# Substitutions in a minibinder against an arthropod TRRAP-like protein

The target, an arthropod transformation/transcription domain-associated protein-like sequence, possibly a single domain: MALTGMFVAAAIKELRAVVLPFMAALVRHYTMVAVSQQCGPFASMGRQNKLQGMDPLVLVDALVAIMGHEEKELCKPGHLALMIILDTATIILSSKERACKLPFLEYLAERMCSLCYERAWYAKLGGCISLKFLFERMTLKWVFAHQYLFLRALLFVMMDLTGEVSSGAVDMAKSNLEKMLTLCGTPIIPDGTNKELIDAQTKSLHEVIQELVRQVTSPNTCVREQVCISTKLIG

The starting design, a 79-residue minibinder: MDLSKLELPEPYHAEVDDFEVIAFPMRDDDGDPVIRGYAFDPDDDVVEAEIEIGDDEDDEDAFDRFLDAFAEEYAEEER

Co-folded model of the target and the binder:
């Protein structure tokens, strides 16, 4: 069965009643397989523990294709799938922190971030939408660990090398970046139990500041303006 | 790791006006039975909600109650 075709069908109003329950169950099942492979007794032998040929990375690749697709209505079933993946992993592991450390979710984050570097405006927009999901739903510690990666991707979108001024991708990248930087710059009050979180924030802030300094002389006006705004948000 | 949670039941589905609702009977972090649901708005982002399943309430009755609460609160007056 082609996973991409299932996501396409789930976006069609006349088919949703039939396809959505099937899609939700299948996405959940792929997630269960991924958790079993990466946290079970066979984690070191993950390739040998594939149930019926269900490869979790195939699901991730299909999601990346859907989120980066020219037809942006496909982002709705993609968004639902992302929510189910994270919720299912969290429930199985009884810990969102452990779920966020799963290798297949790290692969997902990298693939979604790579959409920001594709040429097509709809792929860049899909990347921005996907990074927004991750920024809003992963643990705060995970977000701090990835802010430098996301900053670079979002600044690249703002360069708008293809000249697609009305794509909306640049606007979403600006919004995502400003929200992320506000989070990075908001003091966390020490309470004796959150030292690792504060350390992660501090490391993120240092990496972000280094990148903003490097970009202050960007030849791209949009990037320079965003660096100025970003510096004020942190400051 | 608790692999016993890999036996999650099949989801419930219903259409409420223009919303498509998918919901899972499951247990929350404290082990309490809940209905966790997701709704597609034709014009907005996917939203999620959760309610507790009552002690004498089966999953189907809980899902019906979830749909009533969702229709009353979200779809009718959302905006």
């Amino acid at each position: 069965m082609a996973l991409t075709g299932m996501f396409v069908a789930a976006a069609i109003k006349e088919l949703r009643a039939v396809v959505l329950p099937f899609m939700a169950a299948l996405v959940r099942h792929y997630t269960m397989v991924a958790v079993s492979q990466q946290c079970g007794p066979f984690a070191s032998m993950g390739r040998q523990n594939k149930l019926q040929g269900m490869d979790p990375l195939v699901l991730v690749d299909a999601l990346v294709a859907i989120m980066g697709h020219e037809e942006k209505e496909l982002c709705k079933p993609g968004h639902l799938a992302l929510m189910i993946i994270l919720d299912t992993a969290t429930i199985i592991l009884s810990s969102k922190e452990r779920a966020c450390k799963l290798p297949f979710l790290e692969y997902l984050a990298e693939r979604m971030c790579s959409l920001c570097y594709e040429r097509a405006w709809y792929a860049k927009l899909g990347g921005c939408i996907s990074l927004k999901f991750l920024f809003e739903r992963m643990t705060l510690k995970w977000v701090f660990a990835h802010q430098y990666l996301f900053l670079r991707a979002l600044l690249f979108v703002m360069m708008d090398l293809t000249g697609e001024v009305s794509s909306g991708a640049v606007d979403m990248a600006k919004s995502n970046l400003e929200k992320m930087l506000t989070l990075c710059g908001t003091p966390i009050i020490p309470d004796g139990t959150n030292k690792e979180l504060i350390d992660a924030q501090t490391k993120s802030l240092h990496e972000v500041i280094q990148e903003l300094v490097r970009q202050v002389t960007s030849p791209n006006t949009c990037v320079r303006e965003q660096v100025c705004i970003s510096t004020k948000l942190i400051g | 790791m608790d692999l016993s949670k890999l036996e999650l039941p099949e989801p419930y589905h219903a259409e409420v006006d223009d919303f498509e609702v998918i919901a899972f009977p499951m247990r929350d972090d404290d082990g309490d039975p809940v209905i966790r649901g997701y709704a597609f708005d034709p014009d907005d982002d996917v939203v999620e909600a959760e309610i507790e399943i009552g002690d004498d309430e089966d999953d189907e009755d809980a899902f019906d109650r979830f749909l009533d609460a969702f229709a009353e609160e979200y779809a009718e007056e959302e905006r």

The site is largely helical. The target offers nonpolar side chains, including Leu20, Pro21, Leu80, Met83, Ile91 and Ile92, among charged ones such as Arg16, Arg28, Asp87 and Arg137. The binder covers it with β-strands and loops, including an N-terminal tail. All structures and binding effects here are predicted by computation, and none is measured.

## Trial 1

Q: What do Y38Q and F40Y do to the starting design?

A: Computed binding goes down. In the start, binder Tyr38 rests on target Leu80 and Met83 and hydrogen-bonds to Asp87, while binder Phe40 lies among Leu20, Lys76, Pro77 and Leu80. Both substitutions add polarity, which may suit this patch poorly, but the variant cannot be placed reliably enough to tell.

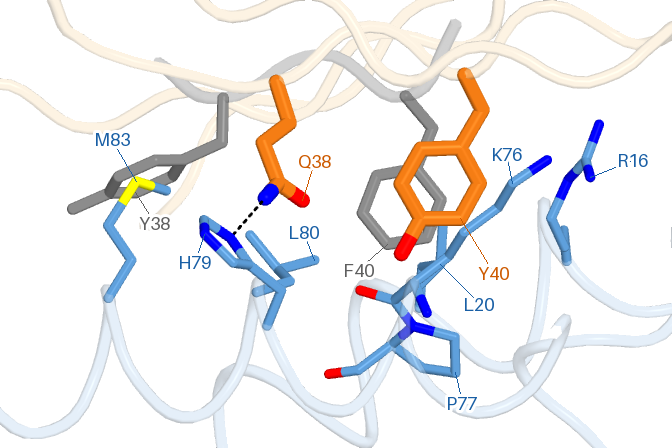
Y38Q and F40Y near target Leu20, Leu80 and Met83, with old side chains gray, new ones orange and target residues blue. These views use one predicted model apiece and draw its polar contacts as dashes; the text counts only contacts that most of the models share.

## Trial 2

Q: How do I22M, Y38W, V46Y and E48Q fare together?

A: The calculation disfavors them. Originally, binder Ile22 meets target Leu20 and Pro21, and binder Tyr38, Val46 and Glu48 all touch Met83. Two bulkier rings might crowd that area, though the binding geometry is again too uncertain to read.

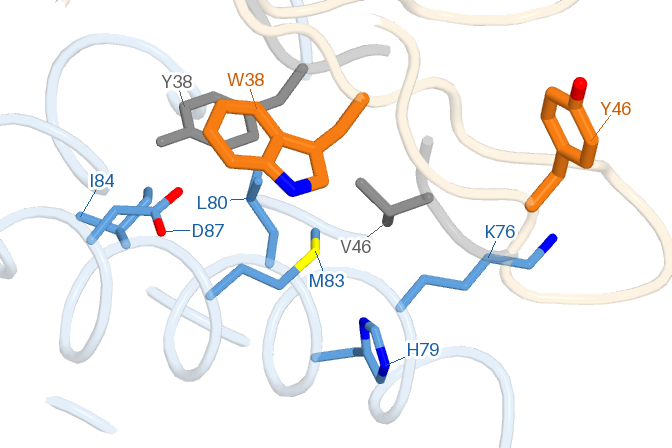
Y38W and V46Y with target Leu80, Met83 and Asp87.

## Trial 3

Q: What follows from M1Y, K5A, L6D and E48A?

A: Predicted binding is about unchanged, so the start stays. Binder Tyr1 keeps contact with target Val35, Ala5 lacks the hydrogen bond to Ser94, and position 6 moves from Ile92 to Met32. Binder Ala48 sheds both an attraction to target Arg137 and a repulsion from Asp87, which may cancel.

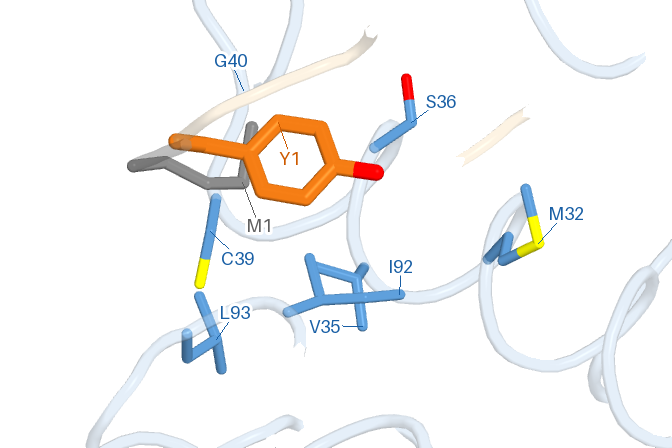
M1Y beside target Val35, Gly40 and Ile92.

## Trial 4

Q: What happens with K5R, L6N, E7I and L8I?

A: The score is much the same, and the start is retained. Binder positions 5 to 7 make no lasting contact, while Ile8 settles against target Arg28, His29 and Met32. That packing may offset the loss of the tail's hold on Ile91 and Ile92.

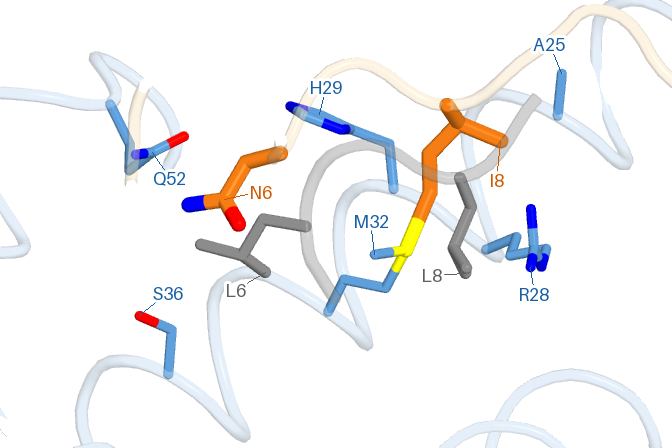
L8I and L6N near target Arg28, His29 and Met32, with the old binder overlaid on the new pose.

## Trial 5

Q: What is the effect of R36K and V46H?

A: They are predicted to be harmless, without displacing the start. Binder Lys36 keeps the salt bridge to target Asp87, and His46 touches Met83 as valine does. Either positive side chain seems adequate at position 36.

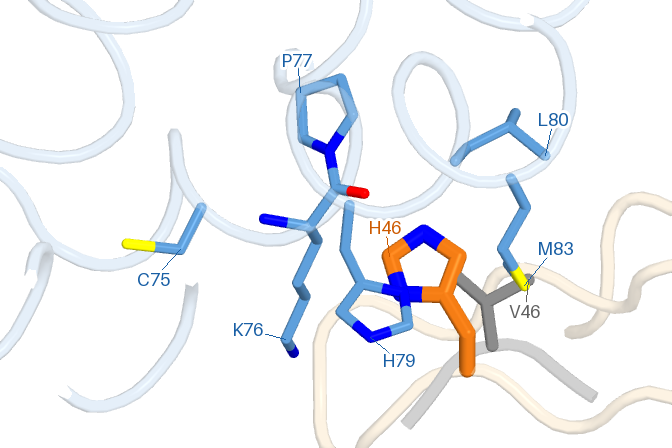
V46H near target His79, Leu80 and Met83.

## Trial 6

Q: What does F24W do alone?

A: It gives a better predicted binder and becomes the running best. Binder Phe24 lies against target Ala24 and Arg28, whereas tryptophan reaches Ile84 and Asp87. The larger ring plausibly fills the space between these helices more fully. The gain comes even though binder Lys5 loses its hydrogen bond to target Ser94.

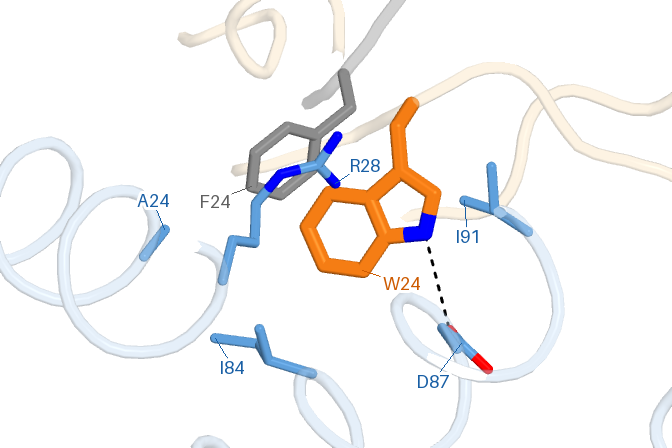
F24W among target Ala24, Arg28, Ile84 and Asp87.

## Trial 7

Q: With Trp24 in place, how does L8K compare?

A: Computed binding goes up, and Lys8 is carried forward. Binder position 8 trades packing on target Met32 and Ile92 for a backbone hydrogen bond to Arg28. Binder Asp2 gains a backbone bond to Ile92, and Lys5 regains Ile91 and Ser94. The benefit may come from a resettled tail, since the lysine side chain has no evident partner.

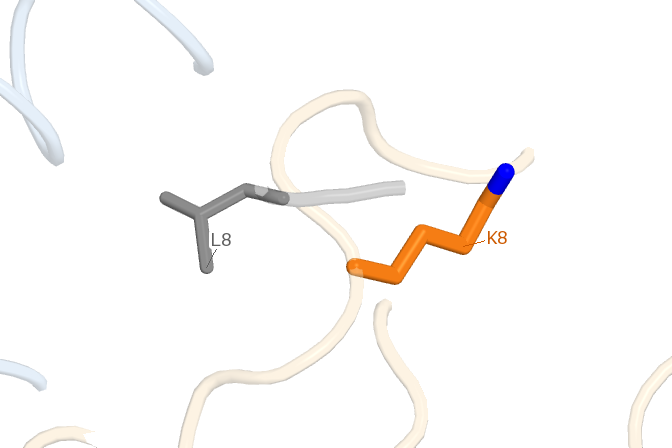
L8K with the old binder overlaid on the new pose and no target residue near enough to draw.

## Trial 8

Q: What comes of K5W and Y38F?

A: The pair is predicted to be harmful. Binder Phe38 keeps tyrosine's packing but cannot hydrogen-bond to target Asp87. Binder Trp5 still touches Ile91 but loses the Ser94 bond, and Met1 loses contacts too. Earlier trials tolerate losing the Ser94 bond, so the missing hydroxyl is a likely cause, though it is not tested alone.

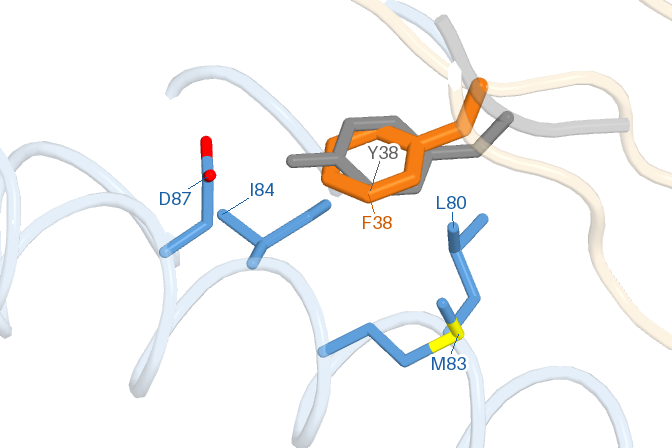
Y38F against target Leu80, Met83, Ile84 and Asp87.

## Trial 9

Q: How do L3H and Y38K perform?

A: This is a far poorer predicted binder. Binder His3 keeps contact with target Ile92 and adds Met32. Binder Lys38 forms a salt bridge with Asp87 and still lies along Leu80, Met83 and Ile84. A charged, flexible chain probably covers that nonpolar surface less well than a ring, although His3 may share the blame.

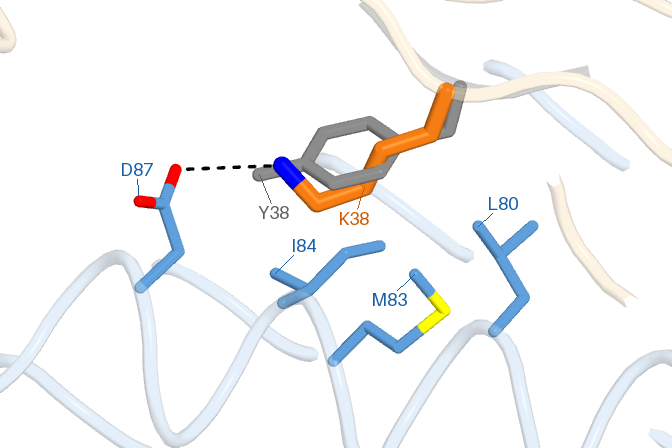
Y38K with target Leu80, Met83, Ile84 and Asp87.

## Trial 10

Q: What results from L6G and E48R?

A: The variant is markedly inferior by the score. Binder Gly6 gives up leucine's packing on target Arg28, Met32 and Ile92, and Met1 and Asp2 also lose contacts. Binder Arg48 pairs with Asp87 in place of glutamate's partner, Arg137. A looser tail, a positive charge near Arg137, or both could explain the drop.

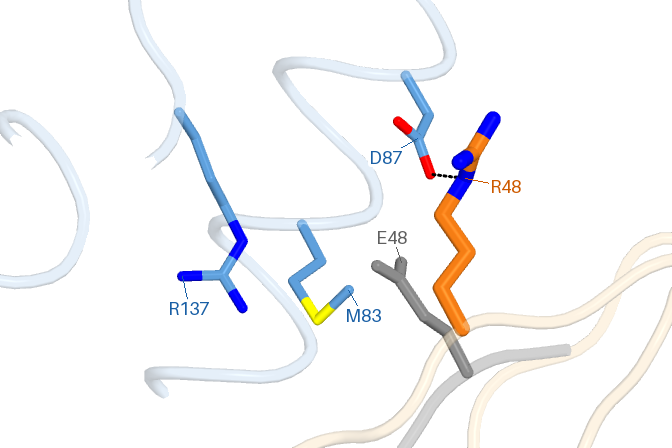
E48R near target Met83, Asp87 and Arg137.

## Trial 11

Q: Where do K8Y and P9V leave the design?

A: Computed binding stays about level, and neither is kept. Both new binder residues only graze target Arg28, and position 8 loses its backbone bond there. That bond seems dispensable, or is offset by a new one from binder Lys5 to the backbone of target Ile91.

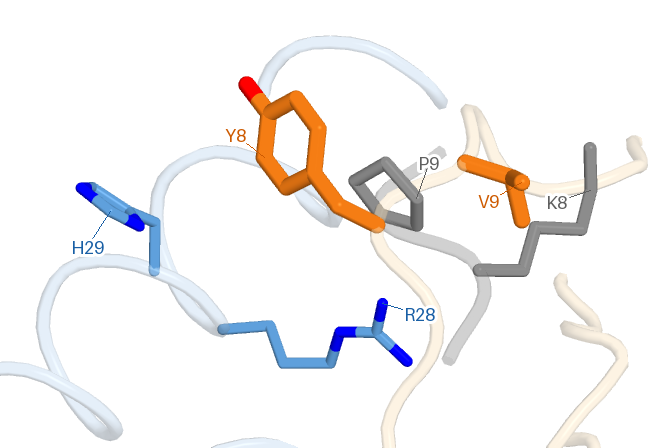
K8Y and P9V near target Arg28 and His29.

## Trial 12

Q: What do E20M and L67A change?

A: The calculation has no clear preference, so the running best stands. Binder Met20 adds target Leu20 and Pro21 to glutamate's contacts with Arg16 and Ala17, but binder His13 and Trp24 each lose a contact. Position 67, in the binder's helix, does not engage the target as either residue.

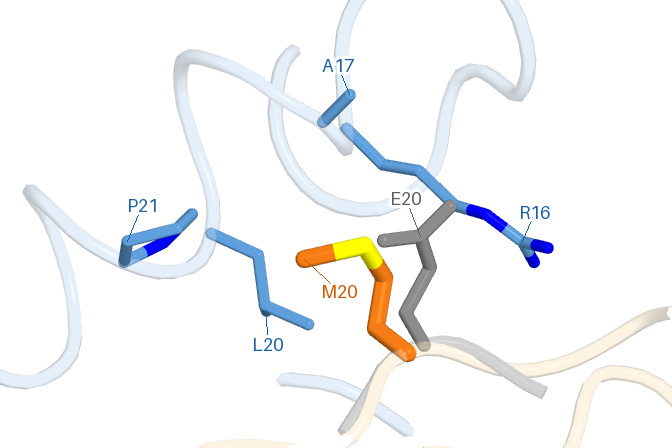
E20M alongside target Arg16, Ala17, Leu20 and Pro21.

## Trial 13

Q: What about R27Y?

A: It is predicted to be neutral and is not adopted. Arginine and tyrosine at binder position 27 both merely brush target Ile91, so this position probably contributes little.

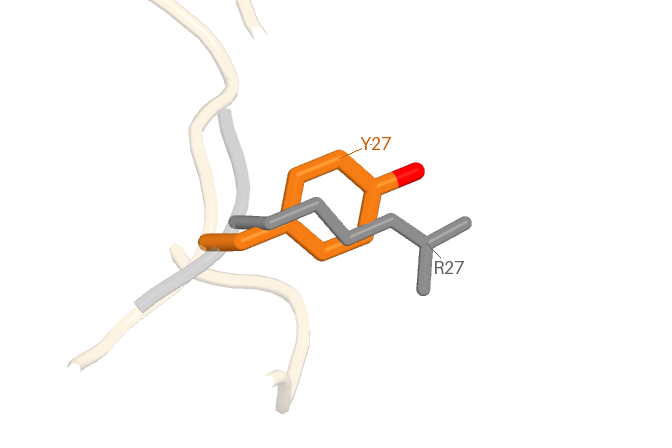
R27Y, with no target residue close enough to show.

## Trial 14

Q: How does the design respond to L3I and K5M?

A: Computed binding goes down. Binder Ile3 loses leucine's contact with target Ile92, Met5 keeps Ile91 but cannot bond to Ser94, and Met1 leaves Ser36 and Leu93. These combined losses suggest a less secure tail, without singling out either substitution.

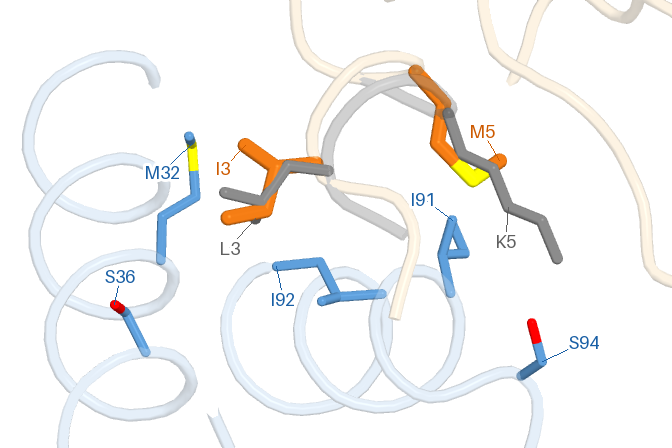
L3I and K5M near target Ile91, Ile92 and Ser94.

## Trial 15

Q: What do K8L, P11Q, H13N and I22V do together?

A: The calculation favors them, making this the running best. Unlike proline, binder Gln11 has an amide, which hydrogen-bonds to target Arg28 and the backbone of Pro21 and Ala25. The restored Leu8 packs against Arg28, Met32 and Ile92. Binder Asn13 keeps Pro21 but loses Ala17, and Val22 shifts from Leu20 and Leu80 to Ala24.

Gln11's bonds are an appealing explanation, but no substitution is isolated. Leucine's return also suggests that the preference at position 8 depends on its neighbors.

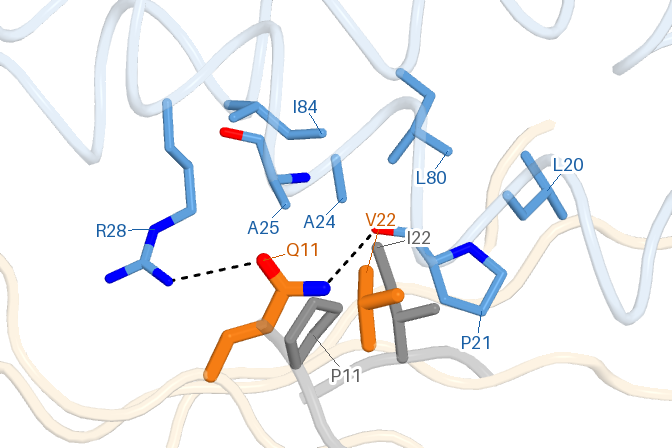
P11Q and I22V with target Pro21, Ala24, Ala25 and Arg28.

## Trial 16

Q: On this background, what do E20M and V46L bring?

A: They are predicted to be helpful, and both are kept. Binder Met20 trades target Arg16 for Pro21 while keeping Ala17 and Leu20, a nonpolar surface that plausibly suits methionine. Binder Leu46 keeps Leu80 but leaves Met83, and Asp18 gains a salt bridge with target Lys13. E20M brings no net gain in trial 12, so the difference may lie in Leu46, the changed background or the absence of L67A.

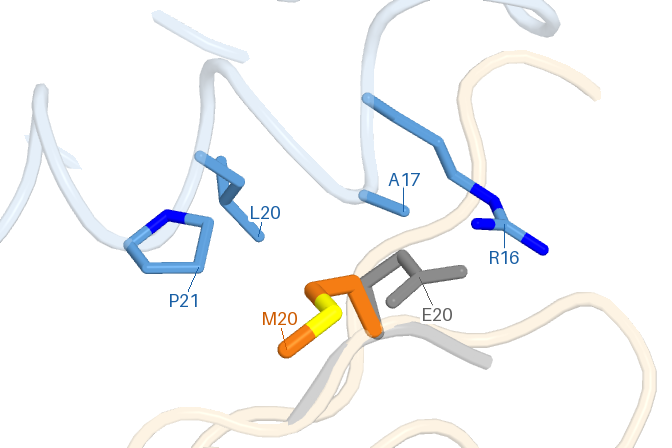
E20M beside target Arg16, Ala17, Leu20 and Pro21.

## The overall best design

The design from trial 16 is the best overall: MDLSKLELPEQYNAEVDDFMVVAWPMRDDDGDPVIRGYAFDPDDDLVEAEIEIGDDEDDEDAFDRFLDAFAEEYAEEER

It carries P11Q, H13N, E20M, I22V, F24W and V46L. It is a far better predicted binder than the start, with a confidently modelled interface.

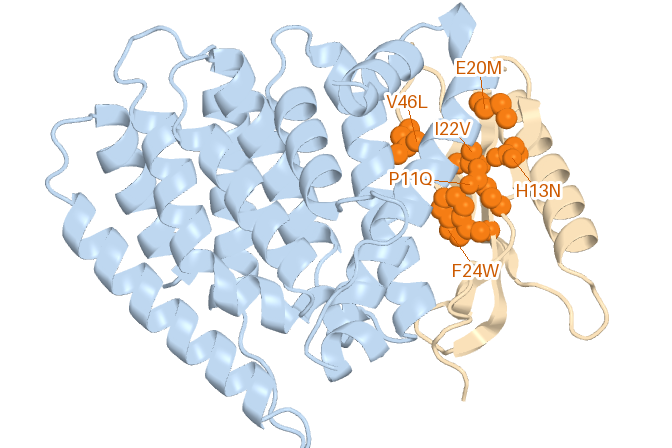
The final complex, with the target pale blue, the binder pale orange and side chains that differ from the start as orange spheres.

## What this target wants from a binder

The predictions favor an aromatic center: binder Trp24 against target Arg28 and Ile84, Tyr38 over Leu80 and Met83 with its hydroxyl on Asp87, and Phe40 by Leu20 and Pro77. Tryptophan at 24 is supported by a single substitution, while most other preferences are inferred from groups.

Around this center, the best model uses nonpolar residues at binder positions 20, 22 and 46, and a hydrogen-bonding glutamine at 11. Leucines at 6 and 8 rest on target Met32 and Ile92, though these positions can tolerate some other residues. Complementary charges line the rim: binder Arg36 meets target Asp87, Glu48 meets Arg137, and acidic residues at 15, 18, 41 and 43 meet Lys13 or Arg16.

The predictions argue against replacing Tyr38, since every variant that does so fares worse, though always alongside other substitutions. They also disfavor L6G with E48R, and L3I with K5M. A new salt bridge to Asp87 is not enough in itself, as both of the largest predicted drops include one.